A nanobody against a Lokiarchaeota DUF86 domain-containing protein

The site on this DUF86 domain-containing protein, from a Candidatus Lokiarchaeota archaeon, posed a problem of mixed charge. Its largely helical surface interleaves arginines and lysines with aspartates and glutamates, leaving few hydrophobic side chains to pack against. All structures and binding effects described here were computed, and none was measured.

Target sequence: MLVVIDSQIVSSRLSTIEQYLDRLERIRKEGRKAYMGDFDRRLIAERALHIAIEACIDISNHIISSRGYRKPQDYADVFKVLEENDVIESSLSNRLMDMARFRHRLVHLYSTLDNKVVFSILKENLQDIRDFAASVAELL

Starting nanobody: QVQLVESGGGLVQAGGSLRLSCAASGFPVSDSNMYWYRQAPGKEREWVAAILARRGSTEYADSVKGRFTISRDNAKNTVYLQMNSLKPEDTAVYYCYVLYGGSYWGQGTQVTVSA

This is the structural model for those sequences.
């Protein structure tokens, strides 16, 4: 039996994503030099990225369950399932799956992560999260 | 499976040029931020250049800016590093790197710049 998408749950998660993206955008706008020189800013960015990506995964699981789509094989596969059902485009799906797999390393392998790679993600991949949010909002 | 294979290294005189290639498989280079690193003997591996996924924006370490150019050919799934005005301090093993669910490095290609 299919459960209808709970628009209040999805809207709450989208609001959380926007809140963390706004903070990440401020860190990005301060520039690479400021980022590399400020340990606290790097910790905030890594944690905020983790939370934002987690919210994307949570929303995806809710949609998949509510619509009766195929069961994802792992937490990154949620985005492939959304792509298969025309919720998001193929290129966005690929980038989100990469970020979902990367998410683990933001928390568990923190000391091995090159700060220049994380800053590249701030410059390039915050828009992927925004594009995800826009695609999901269209379902409401 | 993700693989990165560098090529194009060699011996060159100071002031010369080389073009390194990084052939990628298992993922599209157009969807990933791609990086060049290098490691000189007895030194830590250092970042050299990046090409970012969406618009192909490029970034460079200060030591190579103006001399090196990173680029990509999406049809060949390959990233390049054009190295001009080479100096002896550019001597290193050059590595291609991608973060695609995990950290993946190529085997490296040796660049040696003689005085």

Numbering runs sequentially along each chain and follows no antibody scheme. All mutations were in the nanobody, and each variant was compared with the baseline, the best design up to that point.

D31K/Y100I replaced Asp31 in CDR1, which hydrogen-bonded to target Asn94 and formed a salt bridge with Arg95, and Tyr100 in CDR3, which rested against target Asp98. Predicted binding weakened. The complex could not be modelled reliably. A lysine facing Arg95 may have turned attraction into repulsion, but the two mutations were not separated.

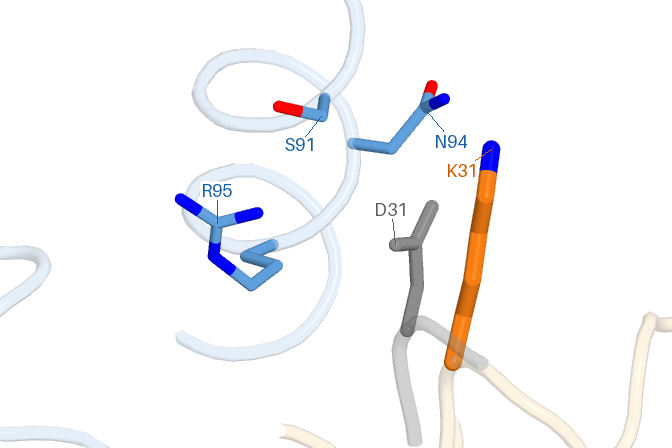
D31K near target Asn94 and Arg95, with the old side chain gray, the new one orange and target residues blue. Here and below, any dashes link polar atoms that lie close in one sampled model; some don't hold up in repeat predictions, and the text doesn't count them.

G101Y put an aromatic ring on CDR3 Gly101, whose backbone hydrogen-bonded to target Asp98. Relative to the baseline, it was predicted to bind worse. No dependable placement emerged, so the cause remained unclear.

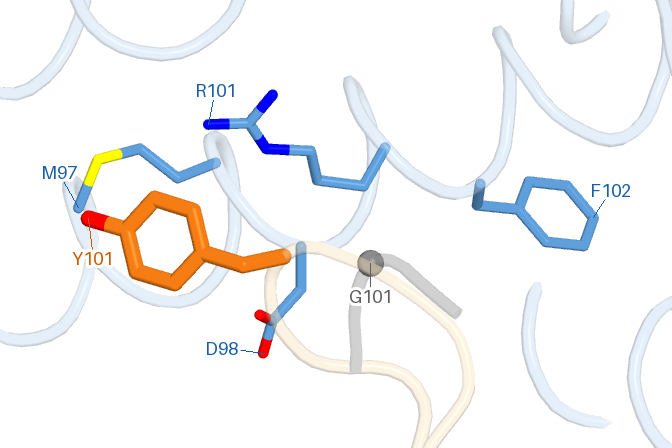
G101Y beside target Asp98, Arg101 and Phe102.

G101W placed a larger ring at the same glycine. The modelled affinity was about unchanged, and the baseline stayed. The nanobody adopted a different pose, in which Trp101 lay against target residues including Met99, Phe102 and Ile121 and hydrogen-bonded to Asp98, Arg105 and Asp128. Repositioning may have cost as much as these contacts supplied.

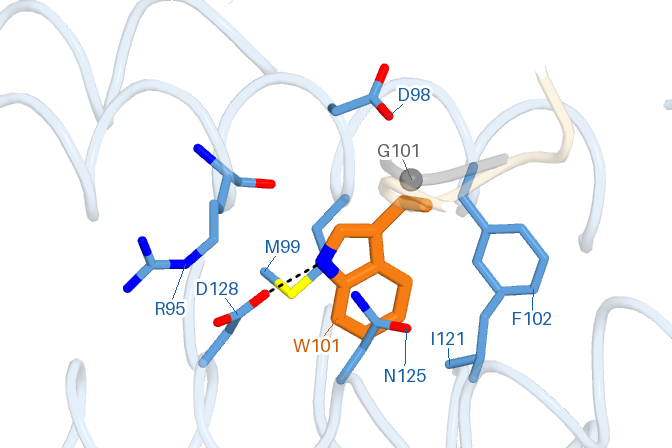
G101W near target Asp98, Met99, Phe102 and Ile121, with the old binder laid onto the new pose.

R54Y removed CDR2 Arg54, which lay close to the like charge of target Arg95 but packed against Glu124 and Gln127 and formed salt bridges with Asp128 and Asp131. Its computed binding trailed the baseline. The pose was uncertain, though losing the positive charge beside these acids was a plausible cause.

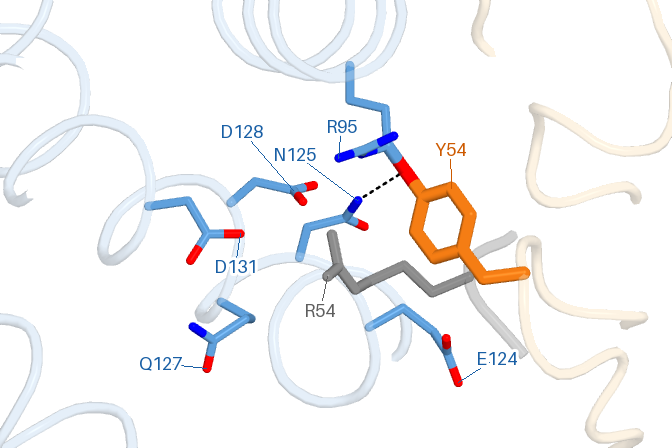
R54Y among target Arg95, Glu124, Gln127, Asp128 and Asp131.

A53L enlarged CDR2 Ala53, which only grazed target Glu124. This was predicted to reduce affinity. No reliable complex was obtained, and leucine may have been too bulky or too nonpolar for these surroundings.

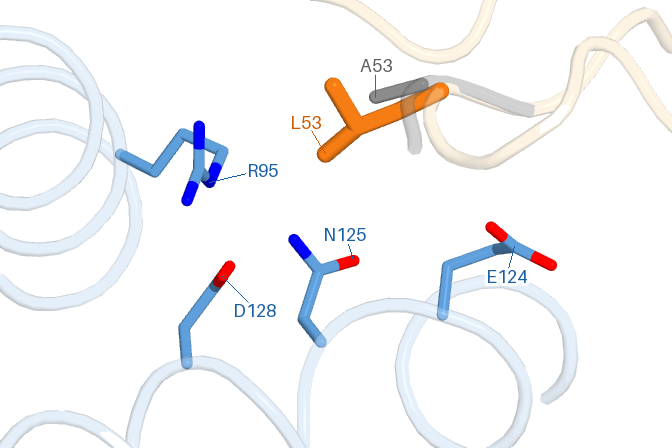
A53L near target Arg95, Glu124 and Asn125.

N33Y/G102P changed CDR1 Asn33, hydrogen-bonded to target Asn125, and CDR3 Gly102, which brushed target Arg105. The interface was expected to become weaker. The nanobody's placement was again doubtful. Either the loss of that bond or a stiffened CDR3 could have been responsible.

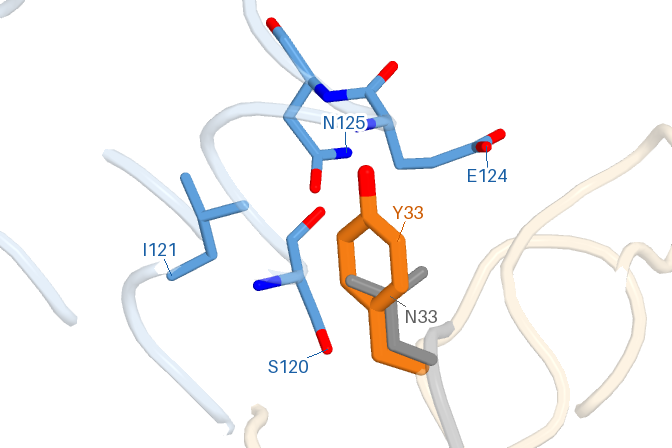
N33Y near target Ile121 and Asn125, with the variant laid onto the earlier design's pose.

Y35N/Y100G removed two rings: CDR1 Tyr35 lay against target Val117 and Ser120, hydrogen-bonding to the latter, and Tyr100 lay against Asp98. The variant was predicted to bind about as well as the baseline and was not kept. Both new residues made only marginal contact, and framework Trp47 left target Arg32. New hydrogen bonds from binder Ser32 to target Asp98 and from binder Glu59 to target Ser120 may have compensated.

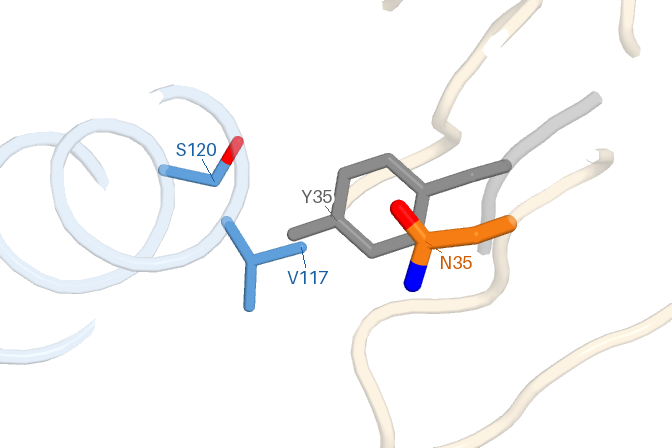
Y35N beside target Val117 and Ser120.

L52G/R55L altered two CDR2 residues: Leu52, which sat against target Lys123 and Glu124, and Arg55, which hardly reached Glu124. The prediction was a gain in affinity, and this became the baseline. Gly52 made little contact, but Leu55 packed against Glu124 and bonded to it through the backbone, while binder Ser57 added another hydrogen bond to it. Removing the side chain at 52 may have let the loop settle around this glutamate, although neither mutation was tested alone.

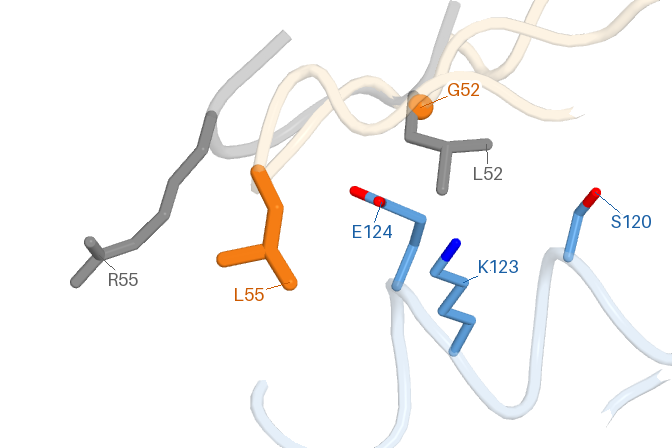
L52G/R55L around target Ser120, Lys123 and Glu124.

D31S/S103D replaced Asp31, still paired with target Arg95, and CDR3 Ser103, which hydrogen-bonded to target Arg105. Its modelled binding surpassed the baseline, and both mutations were carried forward. Ser31 touched the target only lightly, Asp103 formed a salt bridge with Arg105, and binder Leu99 gained contact with target Leu113. The new charge pair may have been worth more than the old, but the credit could not be divided.

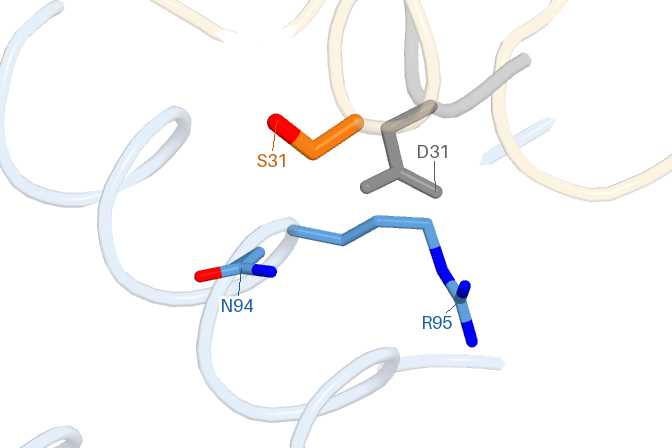
D31S beside target Asn94 and Arg95.

G101E added an acid at Gly101, which by then only skimmed target Asp98, Arg101, Phe102 and Arg105. It was predicted to reduce affinity sharply. Glu101 lay against target Arg101 without forming a salt bridge, framework Tyr37 lost its contacts with target Asp114, and Leu99 left Leu113. Repulsion from Asp98 may have contributed. Since neither aromatic had helped either, the original pose probably offered little room here.

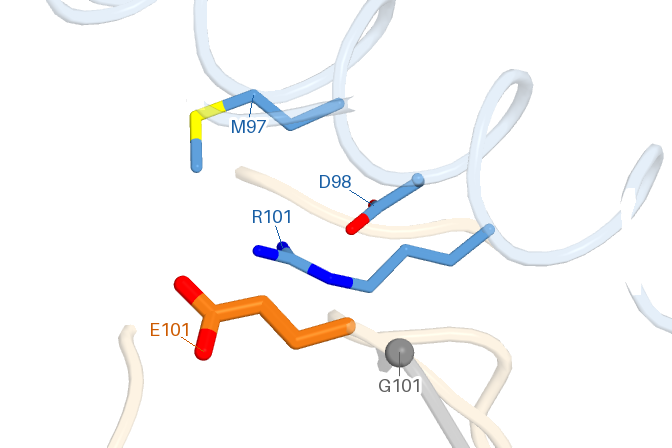
G101E near target Asp98 and Arg101, with the old binder laid onto the new pose.

G52L/L55R restored the original residues at Gly52, which grazed target Glu124, and Leu55, which held it through packing and a backbone bond. The modelled interface became much weaker. Leu52 pressed against target Ser120 and Glu124, but Arg55 scarcely reached the glutamate and Ser57 lost its bond to it. This supported the idea that the loop's overall fit mattered more than packing at 52.

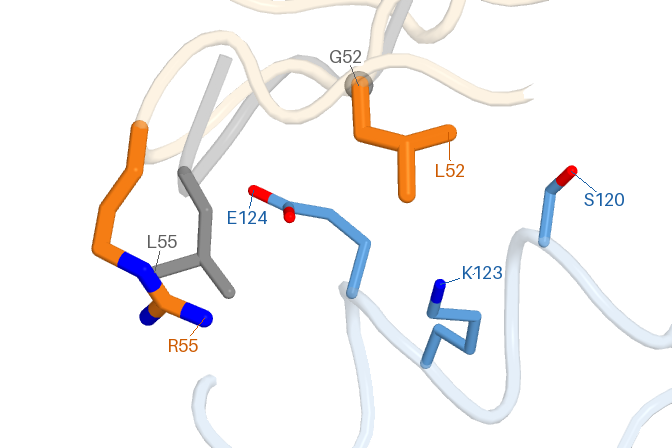
G52L/L55R around target Ser120, Lys123 and Glu124.

A53R/D103G changed Ala53, in light contact with target Arg95 and Glu124, and Asp103, the partner of target Arg105. It was expected to bind far worse than the baseline. No trustworthy pose was found. The variant both gave up a salt bridge and put a large cation near Arg95, and either could have hurt.

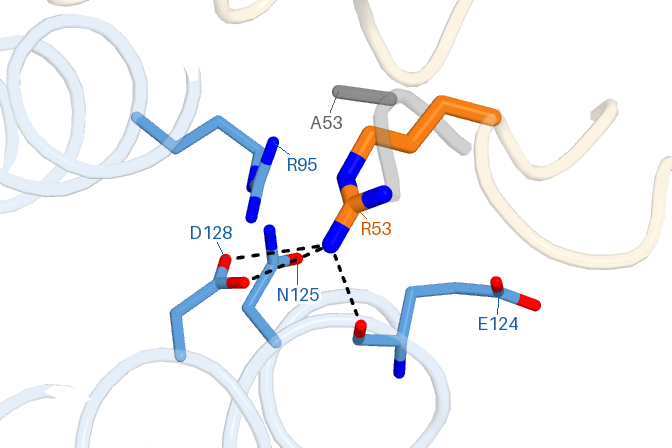
A53R near target Arg95, Glu124 and Asp128.

A53S added only a hydroxyl to the same alanine beside target Arg95 and Glu124. Affinity was predicted to rise, and this became the baseline. Ser53 packed against Arg95 and hydrogen-bonded to target Asn125. Leu99 gained contact with Arg105, while Leu55 lost its packing on Glu124 and Tyr100 its packing on Asp98. Taken with the leucine and arginine variants, this suggested a small, polar niche.

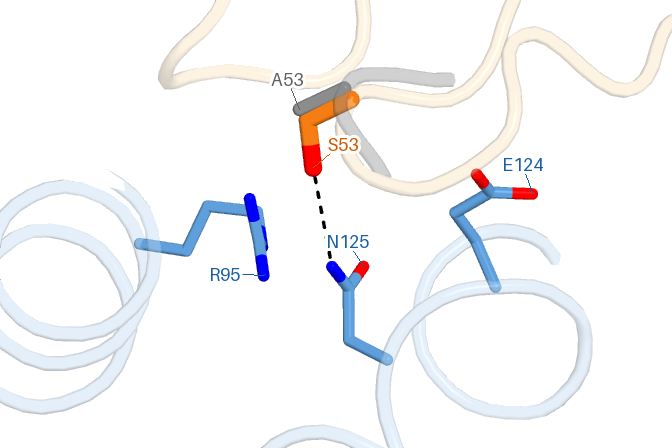
A53S among target Arg95, Glu124 and Asn125.

A50T enlarged CDR2 Ala50, which just reached target Ser120. Its computed binding resembled that of the baseline, which was retained. Thr50 made equally slight contact, so it probably had little to offer the interface.

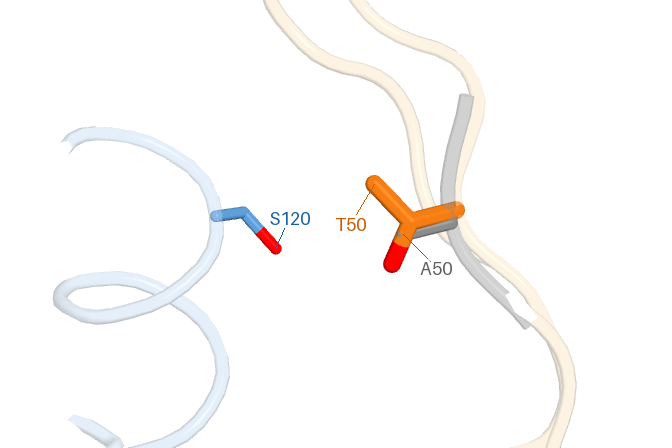
A50T beside target Ser120.

G52S gave a small side chain to Gly52, still at the edge of target Glu124. This was expected to reduce affinity greatly. Ser52 both touched and hydrogen-bonded to Glu124, so the contacts did not explain the loss. The loop may have needed the close approach or backbone geometry that glycine allows.

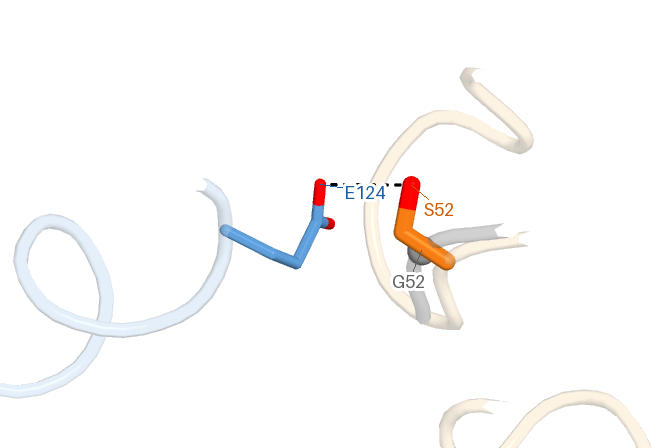
G52S beside target Glu124.

The best design overall carried D31S/L52G/A53S/R55L/S103D. It was predicted to bind far better than the starting nanobody, with a confidently modelled interface.

Final nanobody: QVQLVESGGGLVQAGGSLRLSCAASGFPVSSSNMYWYRQAPGKEREWVAAIGSRLGSTEYADSVKGRFTISRDNAKNTVYLQMNSLKPEDTAVYYCYVLYGGDYWGQGTQVTVSA

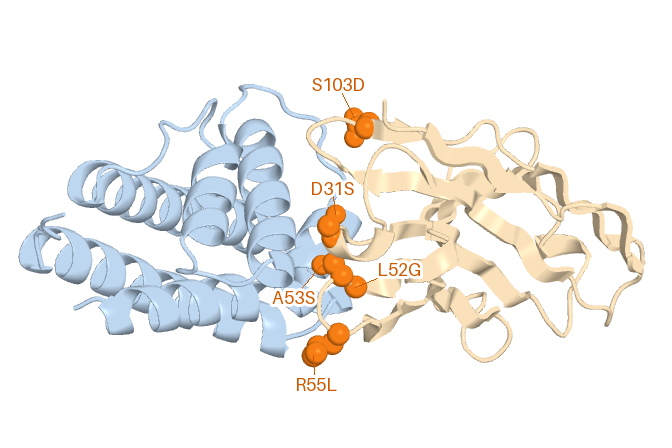
The final complex, with the target pale blue, the binder pale orange and the side chains that differ from the start as orange spheres.

The predictions favored a CDR2 that fitted closely around target Glu124, with glycine at 52, a small hydrogen-bonding serine at 53, arginine at 54 and leucine as the partner to Gly52 at 55. In the final model, the backbone of binder residues 54 to 56 and Ser57 all bonded to that glutamate, while Asn33 and Ser53 held target Asn125. Acidic residues met the target's basic ones: Asp103, introduced alongside Ser31, paired with Arg105, Glu59 with Arg32 and Lys123, and Asp62 with Arg32 and Lys33. Binder Leu99 covered the hydrophobic patch of target Phe102, Leu113 and Val117, and framework Tyr37 and Trp47 engaged target Asp114 and Lys116, respectively, though these three binder positions were never varied.

The predictions disfavored a side chain at 52, bulk at 53, tyrosine in place of Arg54, and tyrosine or especially glutamate at 101. Variants that put a positive charge near target Arg95, at 31 or 53, also fared poorly, though each carried a second mutation. Extra contacts alone, as with Trp101 and Ser52, did not bring better predicted binding.